# Mutational analysis of a nanobody designed against CyaY

The target is the iron-sulfur cluster assembly protein CyaY from Rhodocyclales.

Target sequence: MEENEFNGLAEKVLAEIEAGLERSGADLDFELGAGGVLEVEFADGAKMVINRHAASREIWVAARSGGFHFRHDGSAWRDTRDGAELFAKLEALVSAQVGEPVTLR

Starting nanobody, numbered sequentially along the chain: EVQLVESGGGLVQAGESLRLSCAASGSISGILLMGWYRQPPGKQREGVAAITAEGLKVYAESVKGRFAISKANAKNTVYLQMNSLRPEDTAVYYCKVVDLSGGYWGQGTQVTVSS

Predicted complex (target, then binder):
């Protein structure tokens, strides 16, 4: 995958995640900063950081439970370790951290 | 394709209990989260309870202490025990299952609580 194609896909999905967080109404704060770094802060002060890693063509998620890496397979972003779709993994992680059910899509 | 079948809804009086169940069938690839959402009359859908693959249970504040979520992994089934029901619990209750491929919604089951 060329870097420009990766950047376009990454920018789109980060915007989609931001929109999903906004719609969720969950007790959390978030900001999509310059350079495409999405920071999420939970009510207990814990943070989740979602960013792009252009060298590997991956989206990286740093959460309390660990680091997750996602690569685009042509149709969806998939966890490089277990194959989980990005929003499926994020919904599970965010729900666990918030302490309430959260849906992002 | 995954199919979700909810059951257990109905009409009850305030203070009574109901138990919802949701059975998932089809090509399920590693469940990450199962849960219940509800849509009260004239309102948007809201989260009620969810259980992770590891067994962590989370609840909306409005139902804590009254509702209990559980699952039967061998049957890909999630349950919601709803105790001490109140009129404001009246809603269509939807099951949601999140597996490795994404999220799936049930068709909904009506719960009506009269005073």
């Amino acid at each position: 995958m060329e870097e420009n194609e990766f950047n376009g896909l990454a920018e789109k999905v980060l915007a989609e995640i931001e929109a999903g967080l906004e719609r969720s109404g969950a007790d959390l704060d978030f900001e999509l900063g310059a350079g495409g770094v999405l920071e999420v802060e939970f009510a207990d002060g814990a943070k989740m950081v979602i960013n792009r890693h252009a060298a590997s063509r991956e989206i990286w998620v740093a959460a309390r439970s660990g680091g997750f890496h996602f690569r685009h397979d042509g149709s969806a972003w998939r966890d490089t370790r277990d194959g989980a779709e990005l929003f499926a993994k994020l919904e599970a992680l965010v729900s666990a951290q918030v302490g309430e059910p959260v849906t992002l899509r | 394709e995954v199919q979700l079948v909810e059951s257990g809804g109905g009409l009850v009086q305030a203070g009574e209990s109901l138990r919802l169940s949701c059975a998932a069938s089809g090509s399920i690839s590693g469940i990450l989260l199962m849960g219940w959402y509800r849509q009260p009359p004239g309102k948007q859908r809201e989260g009620v309870a969810a259980i992770t693959a590891e067994g962590l249970k989370v609840y909306a504040e409005s139902v804590k202490g009254r509702f209990a979520i559980s699952k039967a992994n061998a049957k890909n089934t999630v349950y919601l025990q709803m105790n001490s029901l109140r009129p404001e619990d009246t809603a269509v209750y939807y099951c949601k299952v999140v597996d490795l491929s994404g999220g799936y919604w049930g068709q909904g089951t009506q719960v009506t609580v009269s005073s």

All complexes are modeled, and the binding outcomes drawn from them are predictions rather than measurements.

## 1. V98Y and S101Y

In the binder's CDR3, Val98 rests against target Ala88, and Ser101 grazes target Arg78 and Glu85. Changing both to tyrosine is predicted to diminish binding greatly. The model finds no reliable docking arrangement, so neither mutation can be singled out. The starting design remains the incumbent.

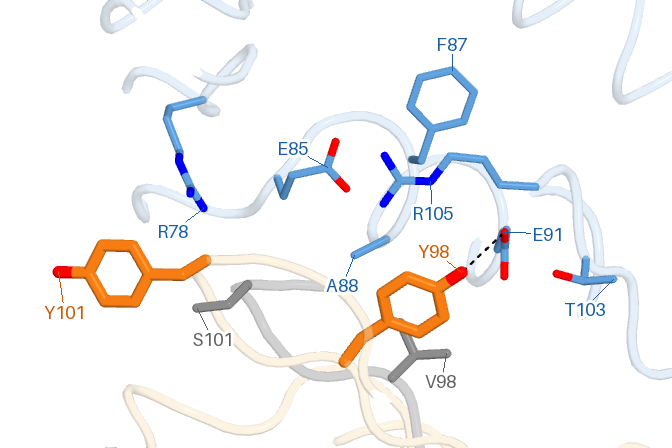
V98Y and S101Y, with old side chains in gray, new ones in orange, and target residues including Arg78, Glu85 and Ala88 in blue. Only one of the repeated predictions is pictured each time, with dashes for its possible hydrogen bonds; the text follows the consensus of the predictions, so the two can differ.

## 2. G30R

Binder Gly30, in CDR1, has no consistent contact with the target. Arginine here is predicted to boost binding. It forms a salt bridge with target Asp82, probably helping by reaching an acidic loop that glycine cannot. G30R is carried forward.

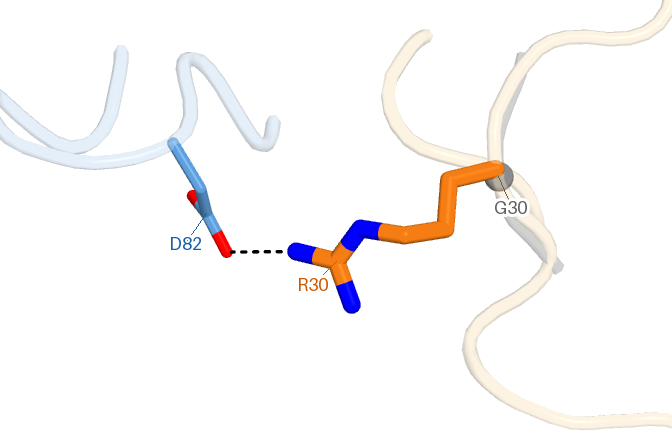
G30R beside target Asp82.

## 3. G103I

Isoleucine replaces CDR3 Gly103, which makes no lasting contact with CyaY. The result is a far poorer predicted binder and is dropped. Ile103 lies against target Phe87, Ala88 and Glu91, so the contacts alone do not explain the loss. The loop may need glycine's small size or backbone freedom.

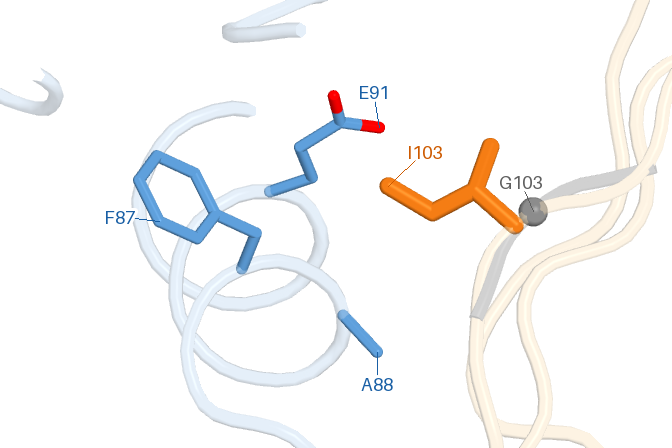
G103I with target Phe87, Ala88 and Glu91.

## 4. L100G

CDR3 Leu100 touches target Ala84, while its backbone hydrogen-bonds to target Arg78 and the Glu85 backbone. Glycine is expected to hurt badly and is not retained. The hydrogen bonds survive but the Ala84 packing disappears, suggesting that nonpolar contact matters here; glycine may also loosen the loop.

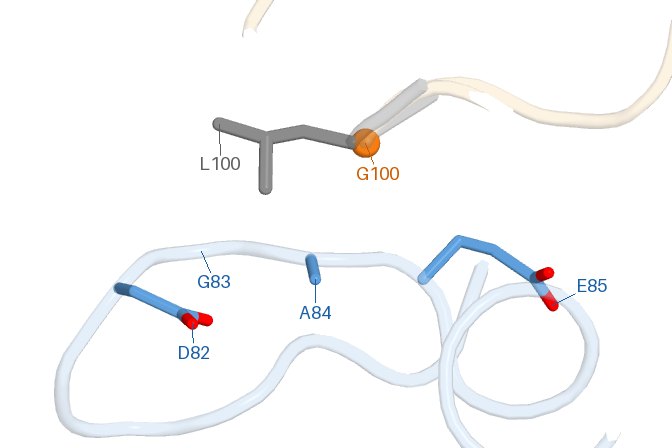
L100G beside the target loop from Asp82 to Glu85.

## 5. L56K and V58L

In CDR2, Leu56 contacts target Ala96, and Val58 meets target Gly99, Glu100 and Pro101. Together, the mutations are predicted to be advantageous, and both enter the incumbent. Lys56 hydrogen-bonds to the Ala96 backbone, Leu58 exchanges Pro101 for target Ser95 and Ala96, and binder Leu33 gains contact with Ser95. Fuller coverage of this helix end may explain the gain, though neither mutation is tested alone.

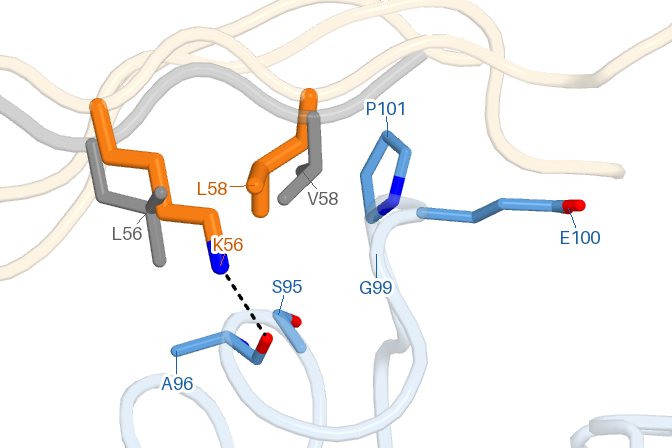
L56K and V58L with target Ser95, Ala96, Gly99, Glu100 and Pro101.

## 6. L100P

Proline replaces binder Leu100, which sits against target Ala84 and shares a backbone hydrogen bond with target Glu85. By the model, this design is less likely to bind, so leucine stays. Pro100 keeps those contacts and shows a backbone bond to target Arg78, but binder Lys56 loses its bond to target Ala96. The rigid ring may shift how the nanobody sits.

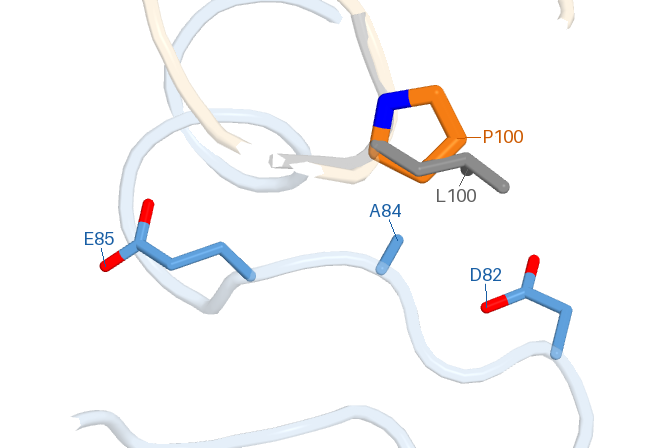
L100P with target Asp82, Ala84 and Glu85.

## 7. L33G and G102F

CDR1 Leu33 leans on target Ser95, while CDR3 Gly102 only brushes target Glu85 and Ala88. The double mutation is predicted to be severely damaging and is discarded. No dependable pose emerges. Lost leucine packing or crowding by phenylalanine could be responsible, but their effects cannot be separated.

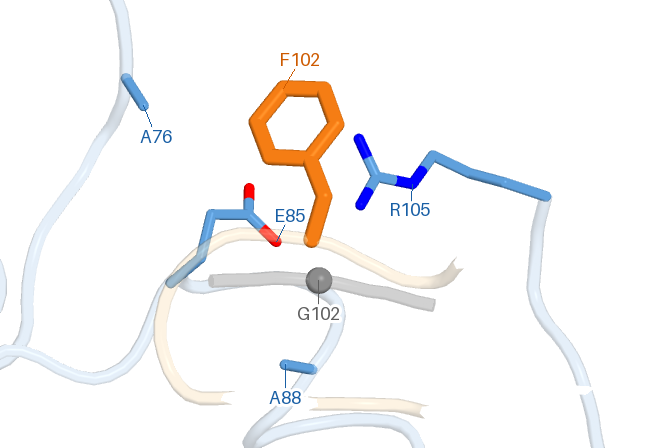
G102F with target Ala76, Glu85, Ala88 and Arg105.

## 8. A50I

CDR2 Ala50 contacts target Pro101. Enlarging it to isoleucine is predicted to diminish binding sharply, so alanine remains. Ile50 still touches Pro101, but binder Leu33 moves from target Ser95 to Ala92, and binder Lys56 loses its hydrogen bond. The extra bulk probably displaces a closely fitted surface.

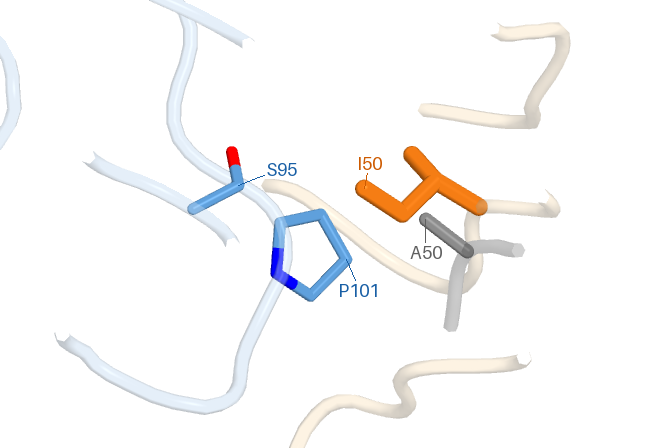
A50I with target Ser95 and Pro101.

## 9. L58F and K96Y

Binder Leu58 covers target Ser95, Ala96, Gly99 and Glu100. CDR3 Lys96 forms a salt bridge with target Glu91 and a hydrogen bond with target Thr103. Making both aromatic gives a much poorer predicted binder, and the incumbent stands. The variant cannot be placed with confidence. Removing the lysine charge is a plausible cause, but so is added bulk at position 58.

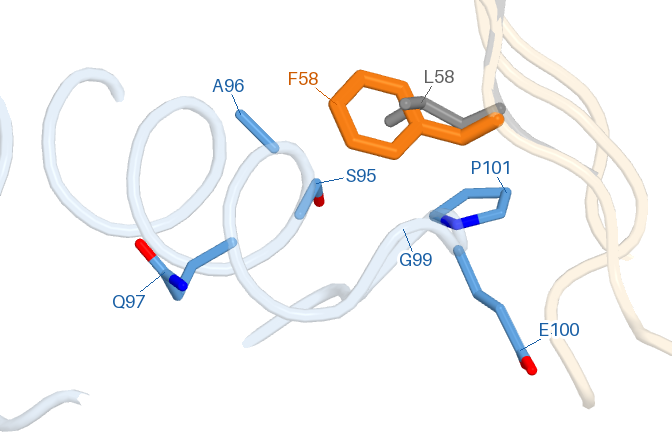
L58F laid onto the incumbent's pose, with target Ser95, Ala96, Gly99 and Glu100.

## 10. V98S

Serine replaces binder Val98, whose contact is target Ala88. The mutation is predicted to be tolerated, with no clear gain, and is not adopted. Ser98 only skims target Ala88 and Glu91. Binder Leu33 loses its packing and binder Tyr59 its backbone bond to target Gly99, perhaps offset by binder Arg30 moving away from the like charge of target Lys89.

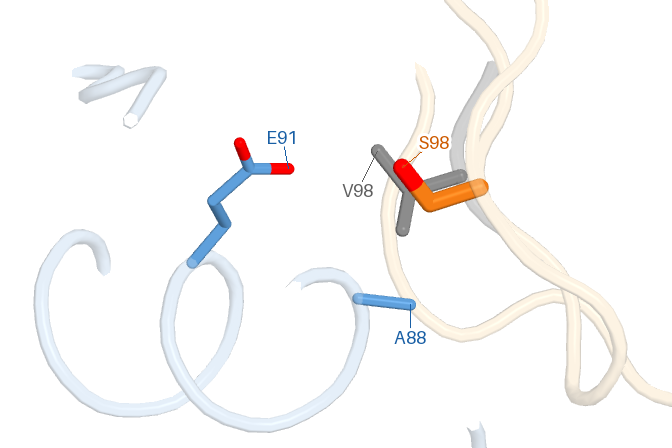
V98S with target Ala88 and Glu91.

## 11. V98A

Binder Val98, still against target Ala88, is shortened to alanine. This is expected neither to help nor to hurt, and valine stays. Ala98 keeps the Ala88 contact. Binder Lys56 and Tyr59 lose their hydrogen bonds, while binder Leu33 gains target Ala92 and binder Arg30 leaves target Lys89. Valine's extra methyl groups appear to contribute little overall.

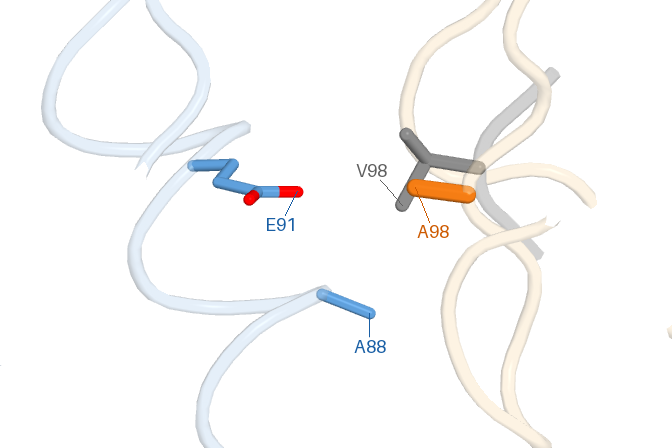
V98A beside target Ala88 and Glu91.

## 12. V98N

Asparagine takes the place of binder Val98 next to target Ala88. The design is a better predicted binder and becomes the incumbent. Asn98 preserves the packing and hydrogen-bonds to the Ala88 backbone and to target Glu91. Nearby, binder Leu32 gains target Lys89, binder Leu33 shifts to target Ala92, and binder Lys96 trades its bond with target Thr103 for packing. The amide probably helps by reaching polar groups that serine and alanine do not engage.

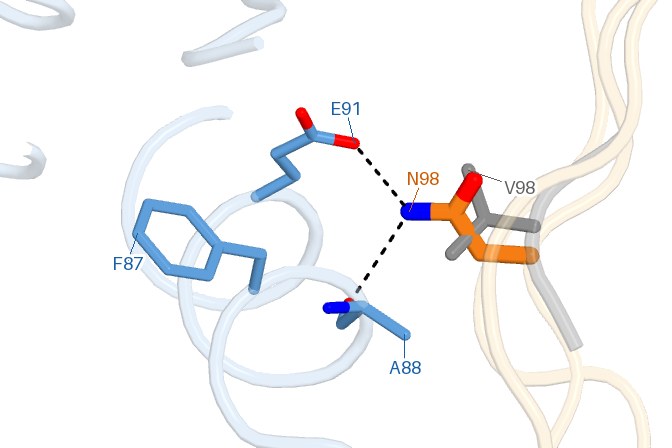
V98N with target Phe87, Ala88 and Glu91.

## 13. N98T

Binder Asn98, hydrogen-bonded to target Ala88 and Glu91, becomes threonine. The change is expected to hurt, so asparagine is kept. Thr98 touches Ala88 without either bond, and binder Leu32, Leu33 and Ser101 also lose contacts. The amide's reach and geometry seem to matter more than polarity alone.

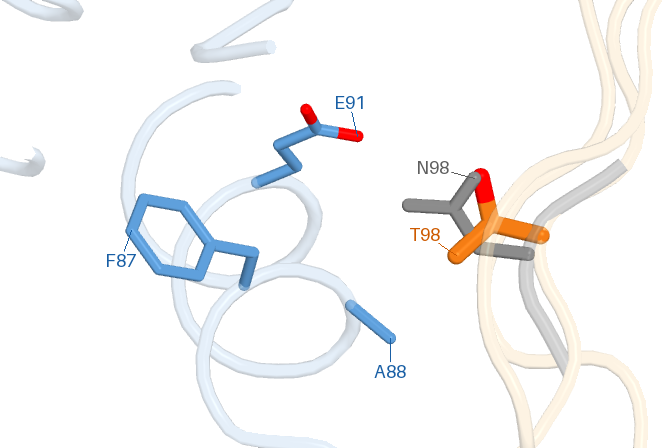
N98T beside target Phe87, Ala88 and Glu91.

## 14. L33K

Binder Leu33 now rests on target Ala92. With lysine there, the model rates the design far less likely to bind, and it is set aside. Lys33 hydrogen-bonds to target Ser95 and the Val102 backbone, but binder Leu32 and Leu58 lose some packing, and binder Asn98 loses its bond to target Ala88. Burying a charge probably costs more than the new bonds return.

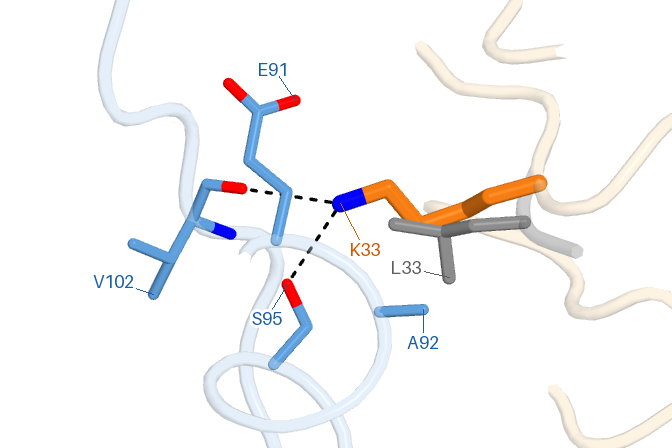
L33K with target Glu91, Ala92, Ser95 and Val102.

## 15. S101F

The backbone of binder Ser101 hydrogen-bonds to target Arg78. Phenylalanine is predicted to be damaging and is not kept. Phe101 loses that bond and makes only glancing contact with target Arg78 and Glu85. These charged neighbors apparently offer the ring little useful packing.

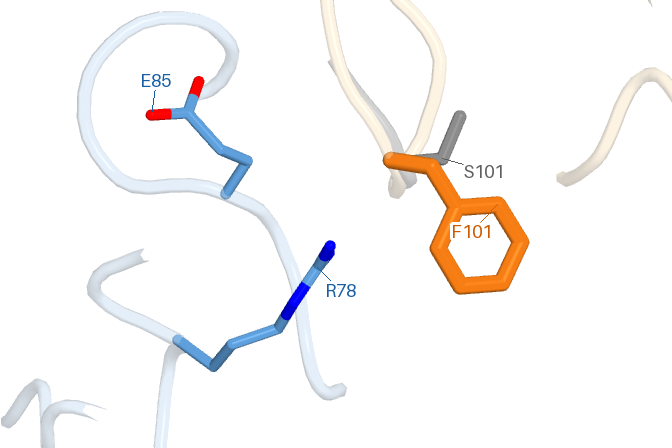
S101F with target Arg78 and Glu85.

## 16. K56E

This mutation reverses the charge of binder Lys56, which hydrogen-bonds to the backbone of target Ala96. Predicted binding is essentially unchanged, and lysine stays. Glu56 scarcely reaches Ala96, and binder Leu58 also loses contact with it. Neither the positive charge nor the bond appears essential.

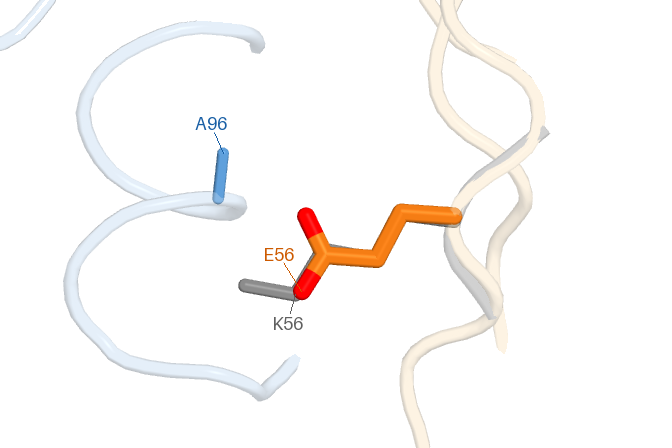
K56E beside target Ala96.

## 17. R30K and L58Y

Binder Arg30 pairs with target Asp82, and binder Leu58 spans target Ser95, Ala96, Gly99 and Glu100. Mutating both is predicted to diminish binding substantially, leaving the incumbent in place. Lys30 makes no stable contact, while Tyr58 keeps leucine's partners; binder Leu32, Leu33 and Lys56 lose contacts. The missing salt bridge and the larger ring could each contribute.

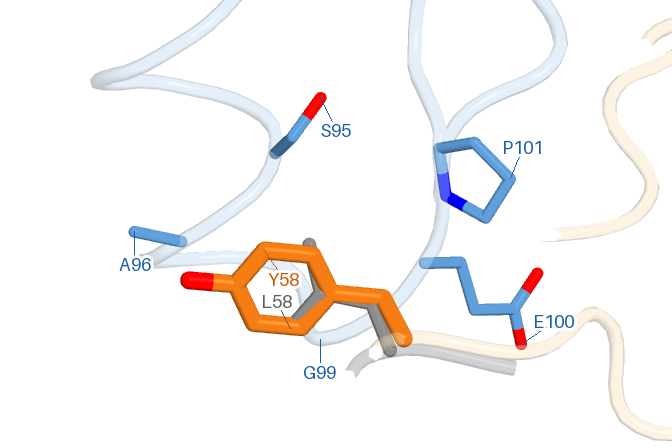
L58Y with target Ser95, Ala96, Gly99, Glu100 and Pro101.

## 18. K56Q

Glutamine replaces binder Lys56, the hydrogen-bond partner of the target Ala96 backbone. It is predicted to be tolerated without clear benefit and is not adopted. Gln56 keeps the bond and also nestles against Ala96. Similar outcomes for positive, negative and neutral side chains suggest a permissive position.

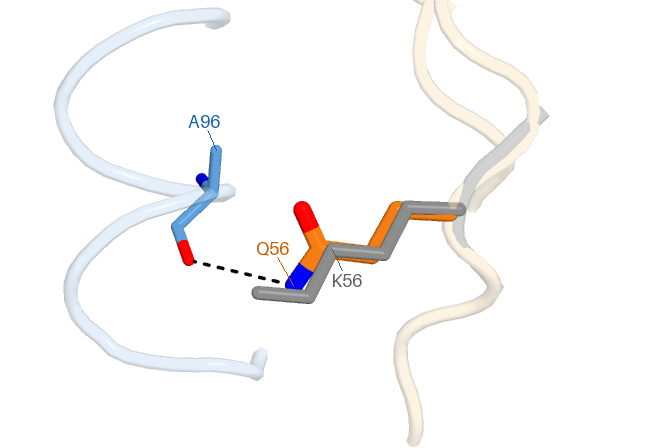
K56Q with target Ala96.

## The best design and what the predictions favor

Design 12 is the best overall. It carries G30R, L56K, V58L and V98N, has a confidently modeled interface, and is a far better predicted binder than the start.

Final sequence: EVQLVESGGGLVQAGESLRLSCAASGSISRILLMGWYRQPPGKQREGVAAITAEGKKLYAESVKGRFAISKANAKNTVYLQMNSLRPEDTAVYYCKVNDLSGGYWGQGTQVTVSS

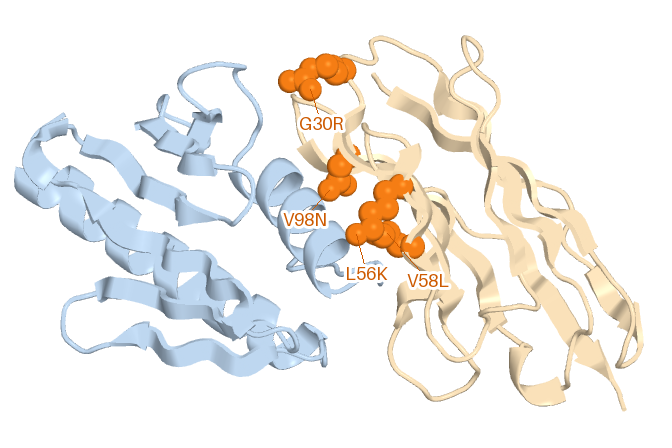
The final complex, with the target pale blue, the binder pale orange, and side chains that differ from the start as orange spheres.

The predictions favor well-placed polar groups around closely fitted nonpolar side chains. On the polar side, binder Arg30 pairs with target Asp82, binder Lys96 pairs with target Glu91, and binder Asn98 bonds to Glu91 and the target Ala88 backbone. Binder Tyr59, Leu100 and Ser101 add backbone bonds to target Gly99, Glu85 and Arg78.

Leucines at binder positions 32, 33 and 58 cover the target helix from Ala88 to Ala96, and binder Leu100 covers target Ala84. Binder Ala50 and framework Tyr37 and Trp105 meet the target segment from Pro101 to Thr103. Of these, Leu32, Tyr37 and Trp105 are never varied, so their role rests on contacts alone. Binder position 56 accepts varied polar side chains.

The predictions disfavor bulk at binder positions 50, 101 and 103, lysine at 33, and glycine or proline at 100. Aromatics at 58, 96, 98 and 102 also fare poorly, though only in paired mutations. Added contacts alone do not ensure better predicted binding, especially when they disturb the surrounding fit.